# Shaping a minibinder against a STAS domain protein

The starting design is a helical minibinder of 92 residues, modelled against a mostly helical face of a STAS domain-containing protein from Xanthocytophaga.

Target sequence: MSKGVDIICNDQAEGVAQLTISGNLTLRNATTVKQALIEAQDKYKYLSVLLSEVNALDVSVIQIIMAAKSSNPAIQWNITLSDDIQTLLVRAGLTL

Starting binder: SKSVLERFAELVRRNAGKPSPEAIAKIFIQILEAAKKEKPPREERRAIISKIFEFARAKQKKGGSLEDIDDPFLGIGQNEKVVELLNKLLRE

The two are predicted to dock like this:
Amino acid sequence: MSKGVDIICNDQAEGVAQLTISGNLTLRNATTVKQALIEAQDKYKYLSVLLSEVNALDVSVIQIIMAAKSSNPAIQWNITLSDDIQTLLVRAGLTL
Amino acid sequence: SKSVLERFAELVRRNAGKPSPEAIAKIFIQILEAAKKEKPPREERRAIISKIFEFARAKQKKGGSLEDIDDPFLGIGQNEKVVELLNKLLRE
């Protein structure tokens, strides 16, 4: 299986987009995820971010998500995580 | 004797002001290695993780932009070790 991250930006209307992020949300891919978020929030007035089919998640991407939420609260987030990742986050006291 | 969490708080106080990314990474590695060795209870592990993320959030709030992330996970010369240790602690 690939160790990569998949990022797809779907224009929905003028100034409106959904950014879909999937795959390995890990240190190896963290800069790619960060840059995609920066570019999308700069380009679109109304941005939603969908995390789906997340194979792995680590603290580097968790921090990026938390920072994005703090710096731009207007972004709409839809985060779907496997039961295993969800359990990990709950046990660590982390909320995304 | 002092808990890992208490030692973490002391190290943060000793480095008050604007510590370099290298100094922050050393603190995190020292604390995370202590947690790995001493195996503190789950509530203390959770508090250690929360304190690391709160430190990162405090830097971001002051800068205010995602571009301004110079966090301990991405921009520190020892970030691979911090992420490795923190991921292990997170999975316990």
């Amino acid at each position: 299986m690939s160790k990569g991250v998949d990022i797809i930006c779907n224009d929905q209307a003028e100034g409106v987009a959904q950014l879909t992020i999937s795959g390995n949300l890990t240190l190896r891919n963290a800069t790619t995820v960060k840059q995609a978020l920066i570019e999308a929030q700069d380009k679109y007035k109304y941005l939603s971010v969908l995390l789906s089919e997340v194979n792995a998640l680590d603290v580097s991407v968790i921090q990026i998500i938390m920072a994005a939420k703090s710096s731009n609260p207007a972004i709409q987030w839809n985060i779907t995580l496997s039961d295993d990742i969800q359990t990990l986050l709950v046990r660590a006291g982390l909320t995304l | 004797s002092k808990s890992v969490l208490e030692r973490f708080a002391e190290l943060v106080r000793r480095n008050a002001g604007k510590p370099s990314p290298e100094a922050i990474a050393k603190i995190f590695i020292q604390i995370l290695e202590a947690a790995k060795k001493e195996k503190p209870p789950r509530e203390e592990r959770r508090a250690i993780i929360s304190k690391i993320f709160e430190f990162a959030r405090a830097k971001q709030k002051k800068g205010g932009s995602l571009e301004d992330i110079d966090d301990p996970f991405l921009g520190i010369g020892q970030n691979e070790k911090v992420v490795e240790l923190l991921n292990k602690l997170l999975r316990e």

Binder helix 3 sets F53 among target V59, I62, Q63, M66 and L94, while its R42, R46 and I49 lie along target R91 to G93. The following loop reaches target K34, I38 and A67, helix 4 meets target Q63, and helix 5 covers target L27 and V59.

All structures and outcomes here are computed predictions, with nothing measured in a lab. Each round mutates the running best, initially the starting design. Residues belong to the binder unless marked as the target's.

## Helix 3 and its neighbours

Round 1. Is R46F+R57Q+L66R likely to hurt the interaction?

Result: No, it probably stays about the same. Position 46 shifts from target G93 to target R91, and Q57 keeps the contact with target M66. R66 gives up leucine's contact with target I38 and only grazes target S71, at no evident net cost.

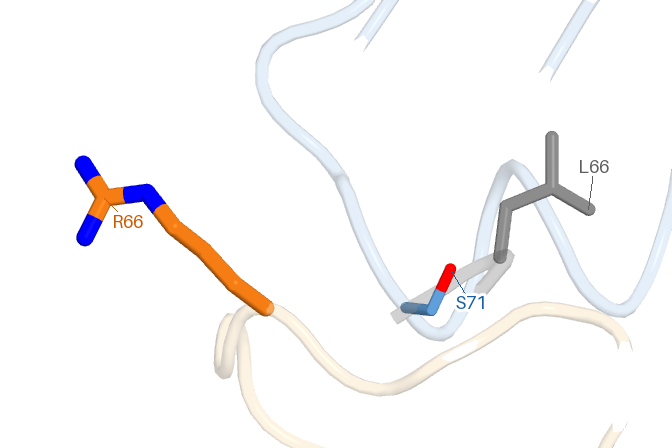
L66R near target S71, with the old binder laid onto the new pose; the old side chain is gray, the new one orange and target residues blue. These views use one predicted model apiece and draw its polar contacts as dashes; only those that persist from model to model count as bonds in the text.

Round 2. What does F53Q do to affinity?

Result: It lowers predicted affinity. Phenylalanine fills a largely nonpolar patch, and with glutamine the binder can no longer be placed reliably. A polar amide probably makes a poor substitute for the ring there.

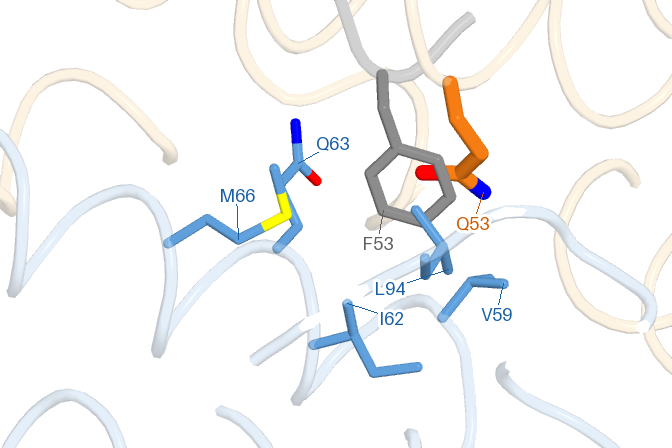
F53Q with target V59, I62, Q63, M66 and L94.

Round 3. Can I order F53H+L86H+R91M without worrying about losing binding?

Result: No, binding likely drops. F53 and L86 both contact target V59 beforehand, while binder R91 only skims the surface. The variant's placement is uncertain. More polar histidines may suit this patch poorly, though no mutation is isolated.

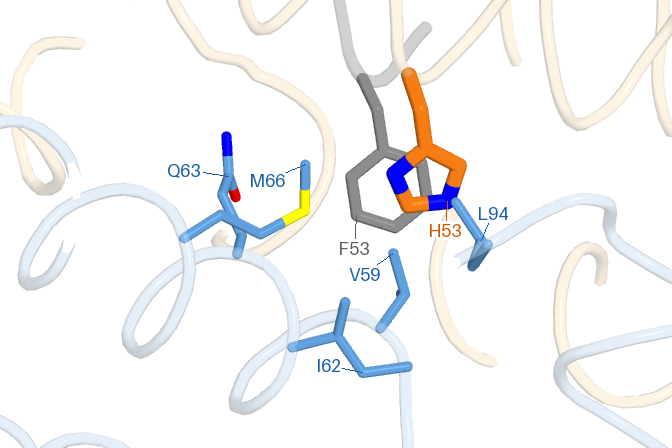
F53H with target V59, I62, Q63, M66 and L94.

Round 4. Is R46D+F73T an upgrade?

Result: No, more of a predicted sidegrade. D46 trades arginine's contact with target G93 for a salt bridge to target R91, while T73 loses the ring's contact with target Q63. Positive R45 also moves near target R91, so gains and losses may cancel.

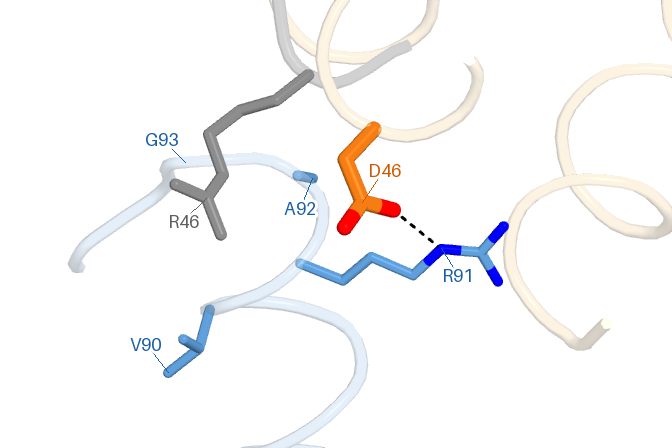
R46D beside target V90, R91, A92 and G93.

Round 5. Is binding diminished in the R42L+R46Q variant?

Result: No, it is predicted to be undiminished. L42 removes a positive charge near target R91, and Q46 hydrogen-bonds to the backbone of target V90 and R91. Both look favorable, and the contacts do not explain why no gain follows.

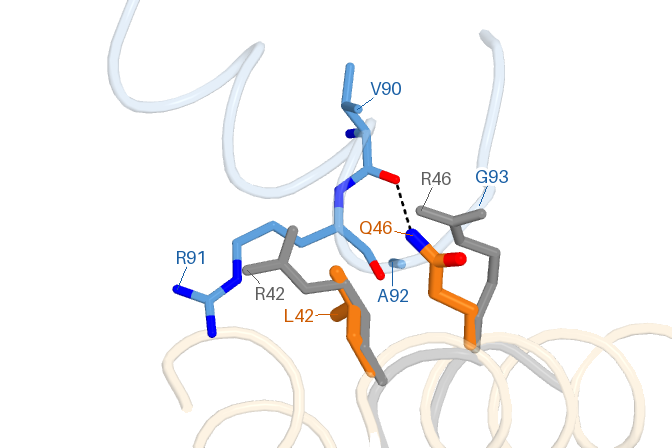
R42L+R46Q beside target V90, R91, A92 and G93.

Round 6. What would F53L+L66M mean for target engagement?

Result: Probably no change. The smaller L53 retains only target M66 and L94 from the ring's contacts, while M66 on the binder extends beyond target I38 to target K34, L37 and A68. Leucine may be nonpolar enough, or methionine may compensate.

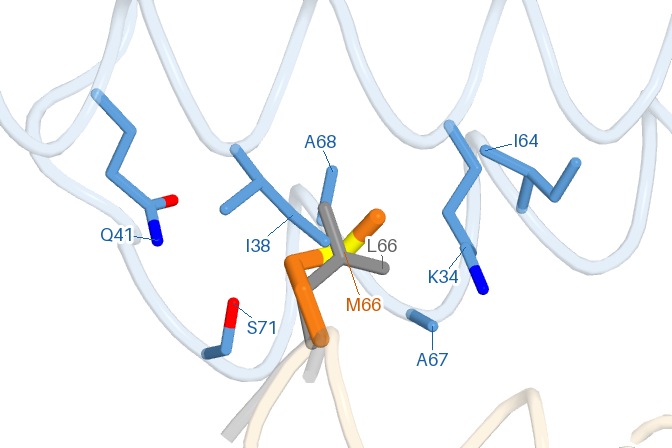
L66M among target K34, I38, I64, A67 and A68.

## Helix 5 and the loops

Round 7. Would D71N+N87Y be likely to hurt the interaction?

Result: Yes, it likely hurts. Position 71 makes no lasting contact in either form. N87 lightly brushes target D58 and V59, whereas Y87 leans on target L88. Tyrosine may be too bulky here, though the contacts alone do not explain the loss.

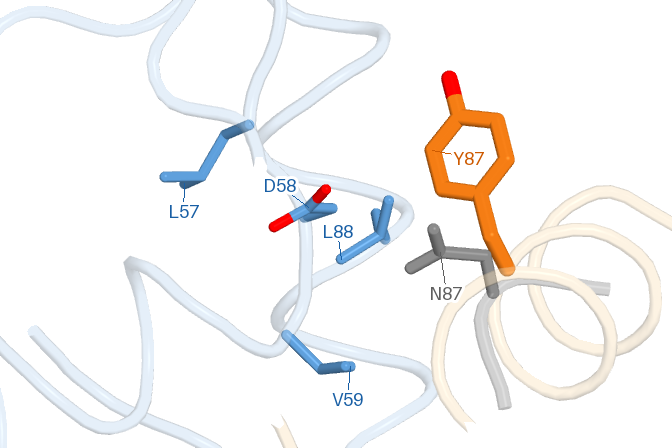
N87Y with target L57, D58, V59 and L88.

Round 8. What does N87L do to affinity?

Result: It lowers modelled affinity. Leucine presses against target D58, which asparagine only brushes. Together with round 7, this suggests that a small polar side chain suits this acidic neighbourhood better than a more hydrophobic one.

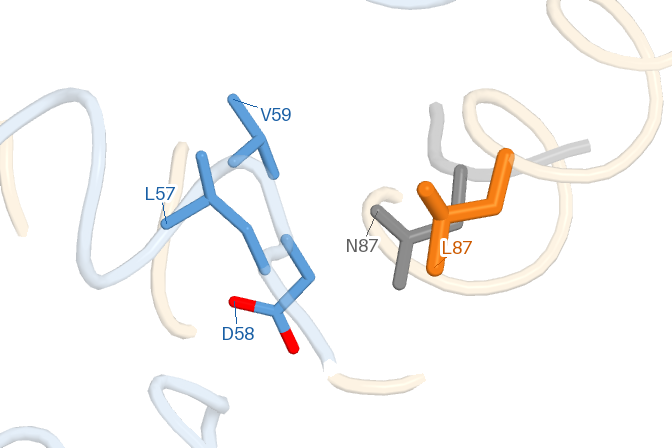
N87L with target L57, D58 and V59.

Round 9. Can I order R46F+K61H+L86Y and expect to keep binding?

Result: No, binding likely drops, and no dependable arrangement emerges. Beforehand, R46 meets target G93, K61 grazes target S70 and L86 rests on target V59. Since R46F is tolerated in round 1, suspicion falls on the other mutations, perhaps crowding by Y86.

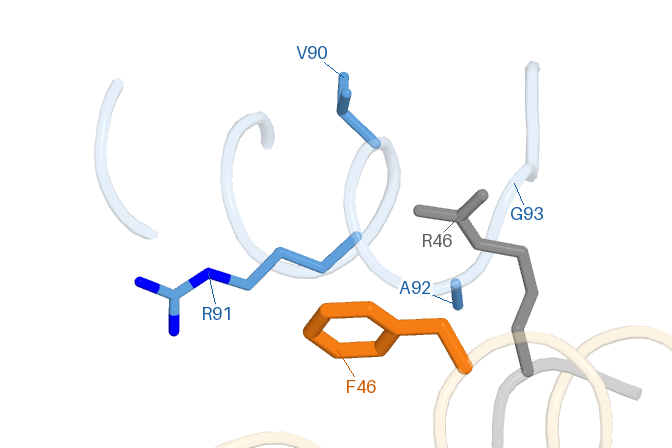
R46F with target V90, R91, A92 and G93.

Round 10. Is Q60N+S65L+L74D an upgrade?

Result: No, a sidegrade in the prediction. The original residues only skim the target, and their replacements hold no stable contact. R46 gains a hydrogen bond to the backbone of target V90, while R57 leaves target M66. The mutated positions seem peripheral in this design.

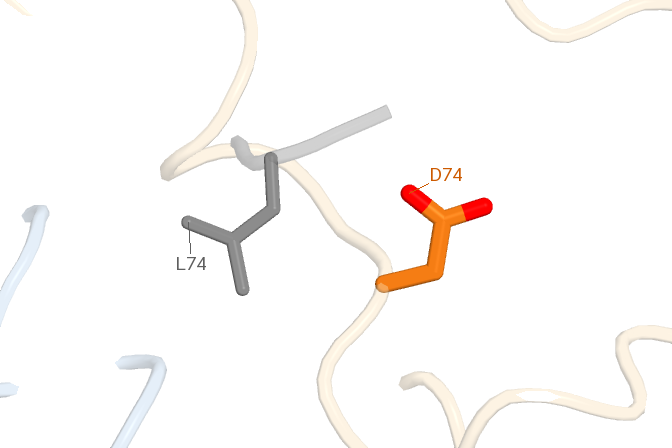
L74D, with the old binder laid onto the new pose and no target residue close enough to draw.

Round 11. Is binding diminished in the F73Y+V83A+L86R variant?

Result: Yes, predicted binding is greatly diminished, and the binder's position becomes uncertain. F73 originally meets target Q63, V83 covers target L27 and V59, and L86 also touches target V59. Shrinking V83 and putting a charge at 86 plausibly spoils this nonpolar contact.

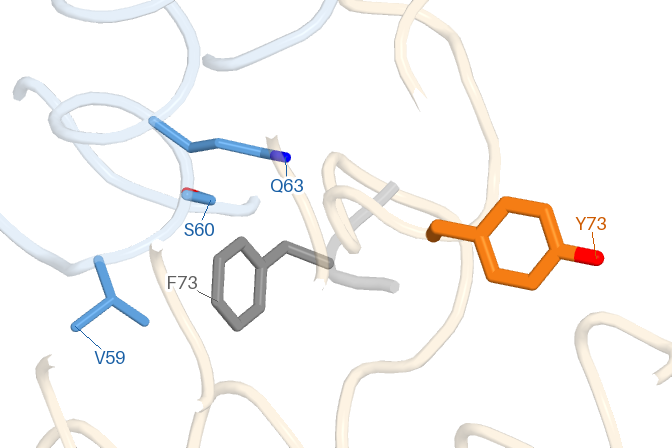
F73Y near target V59, S60 and Q63, with the variant laid onto the earlier design's pose.

Round 12. What would N79L mean for target engagement?

Result: Probably weaker engagement. Unlike asparagine, leucine reaches target L27, but E80 and V83 both lose their contact with that residue. The new contact appears to displace more useful ones.

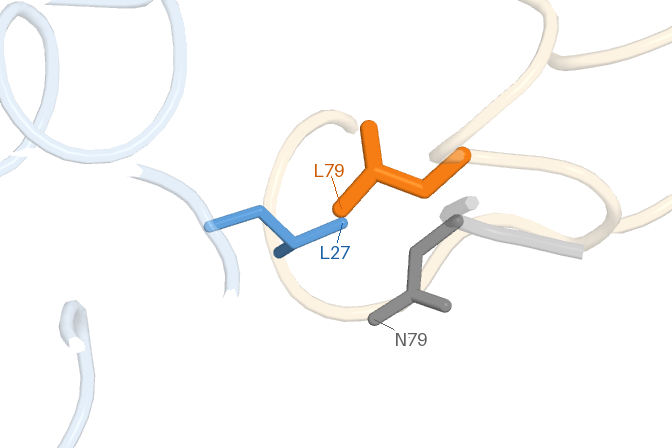
N79L beside target L27.

Round 13. Is G64K+V83T+N87Y likely to hurt the interaction?

Result: Yes, it likely hurts badly, leaving no trustworthy placement. G64 originally grazes target S71. Threonine adds a hydroxyl where valine meets nonpolar target L27 and V59, and N87Y recurs from round 7. Any of these mutations could contribute.

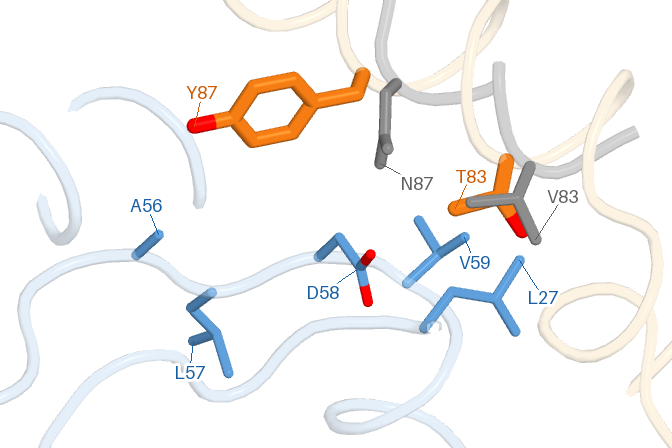
V83T+N87Y with target L27, A56, L57, D58 and V59.

## From helix 3 through the loop to helix 4

Round 14. What does R46F alone do to affinity?

Result: It leaves predicted affinity about unchanged, so the starting design remains the running best. The ring lies against target R91 in place of arginine's contact with target G93. Simply making this position hydrophobic seems to offer little.

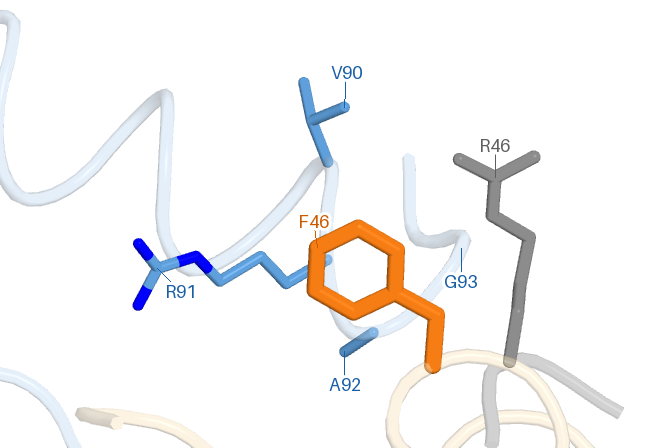
R46F beside target V90, R91, A92 and G93.

Round 15. Can I order E67D+I69A without worrying about losing binding?

Result: Yes, binding is expected to improve, and this becomes the running best. D67 reaches target I38, where glutamate has no lasting contact. A69 gives up isoleucine's contact with target A67 and its backbone hydrogen bond to target K34. Meanwhile L74 picks up target A67, and F73 replaces R57 against target M66. The shorter side chains may let the loop and helix 4 resettle, though neither mutation is tested alone.

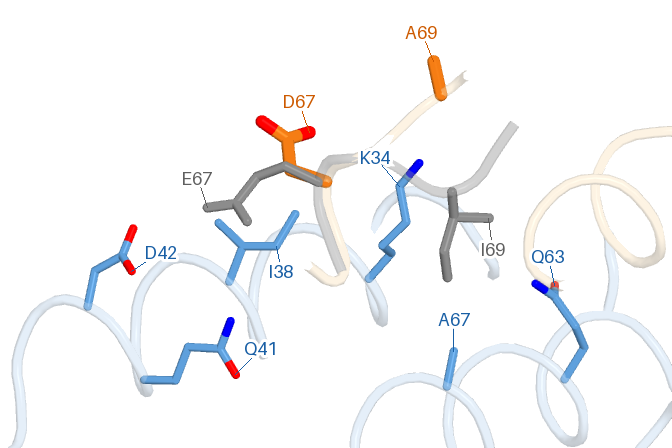
E67D+I69A with target K34, I38, Q63 and A67.

Round 16. Is A56L an upgrade?

Result: Yes, a predicted upgrade, and it joins the running best. Leucine reaches target Q63, where alanine makes no stable contact, and Q60 gains a hydrogen bond to the backbone of target M66. Some contacts lapse, including F53 with target Q63 and D67 with target I38. The larger side chain may fill spare room beside the central patch.

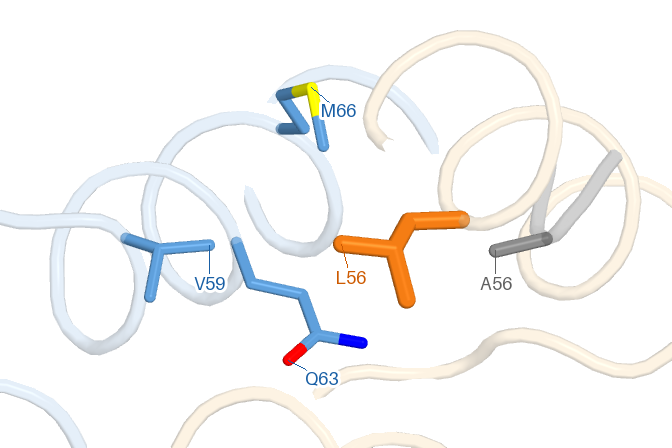
A56L with target V59, Q63 and M66.

Round 17. Is binding diminished in the R46E+S50R+F73Y variant?

Result: No, predicted binding is enhanced, and these mutations are kept. E46 turns a like-charge encounter with target R91 into a salt bridge. S50 hydrogen-bonds to the backbone of target A92, whereas R50 bonds to that of target V90 and R91 and lies along target A92 and G93. Y73 retains a backbone hydrogen bond to target Q63, while L56 loses its contact there. Charge pairing and arginine's reach plausibly help, but the credit cannot be divided.

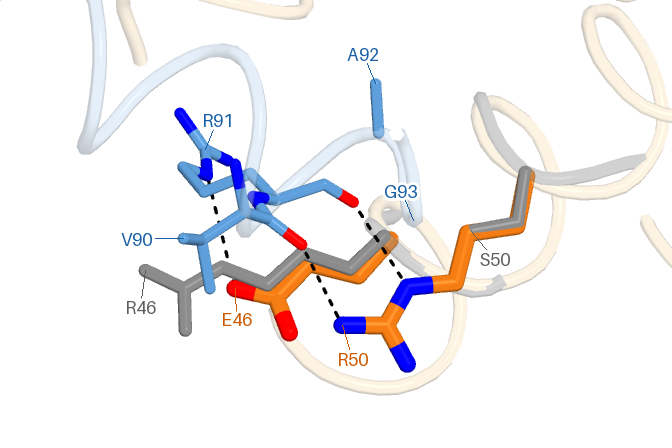
R46E+S50R beside target V90, R91, A92 and G93.

## The whole interface

The overall best design carries R46E+S50R+A56L+E67D+I69A+F73Y. It is predicted to bind far better than the start, with a confidently modelled interface.

Final binder: SKSVLERFAELVRRNAGKPSPEAIAKIFIQILEAAKKEKPPREEREAIIRKIFEFLRAKQKKGGSLDDADDPYLGIGQNEKVVELLNKLLRE

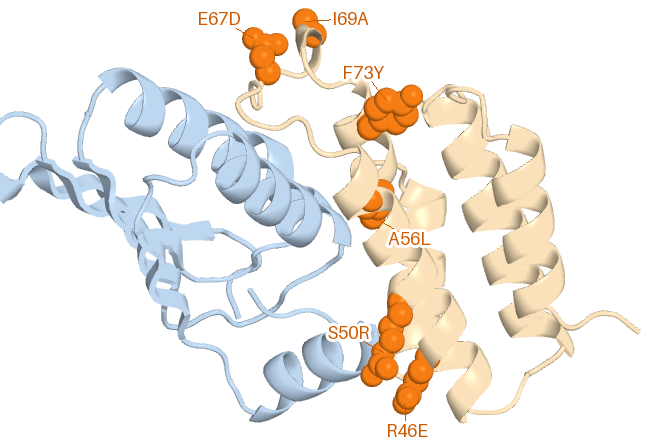
The final complex, with the target pale blue, the binder pale orange and side chains that differ from the start as orange spheres.

What does this target want from a binder?

The predictions favor a nonpolar centre, with F53 against target V59, I62 and L94, and V83 and L86 covering the patch around target L27 and V59. Leucine at 53 is tolerated alongside L66M, and leucine beats alanine at 56.

Around target R91, they favor acidic E46 together with a long hydrogen-bond donor, R50, tested only alongside Y73. A salt bridge is no guarantee, as round 4 shows. In the loop they favor the shorter pair D67 and A69, with L66 resting near target L37 and I38.

They argue against polar residues at 53, leucine at 79 and hydrophobic replacements for N87. Every variant altering V83 or L86 also fares worse, though always with other mutations present.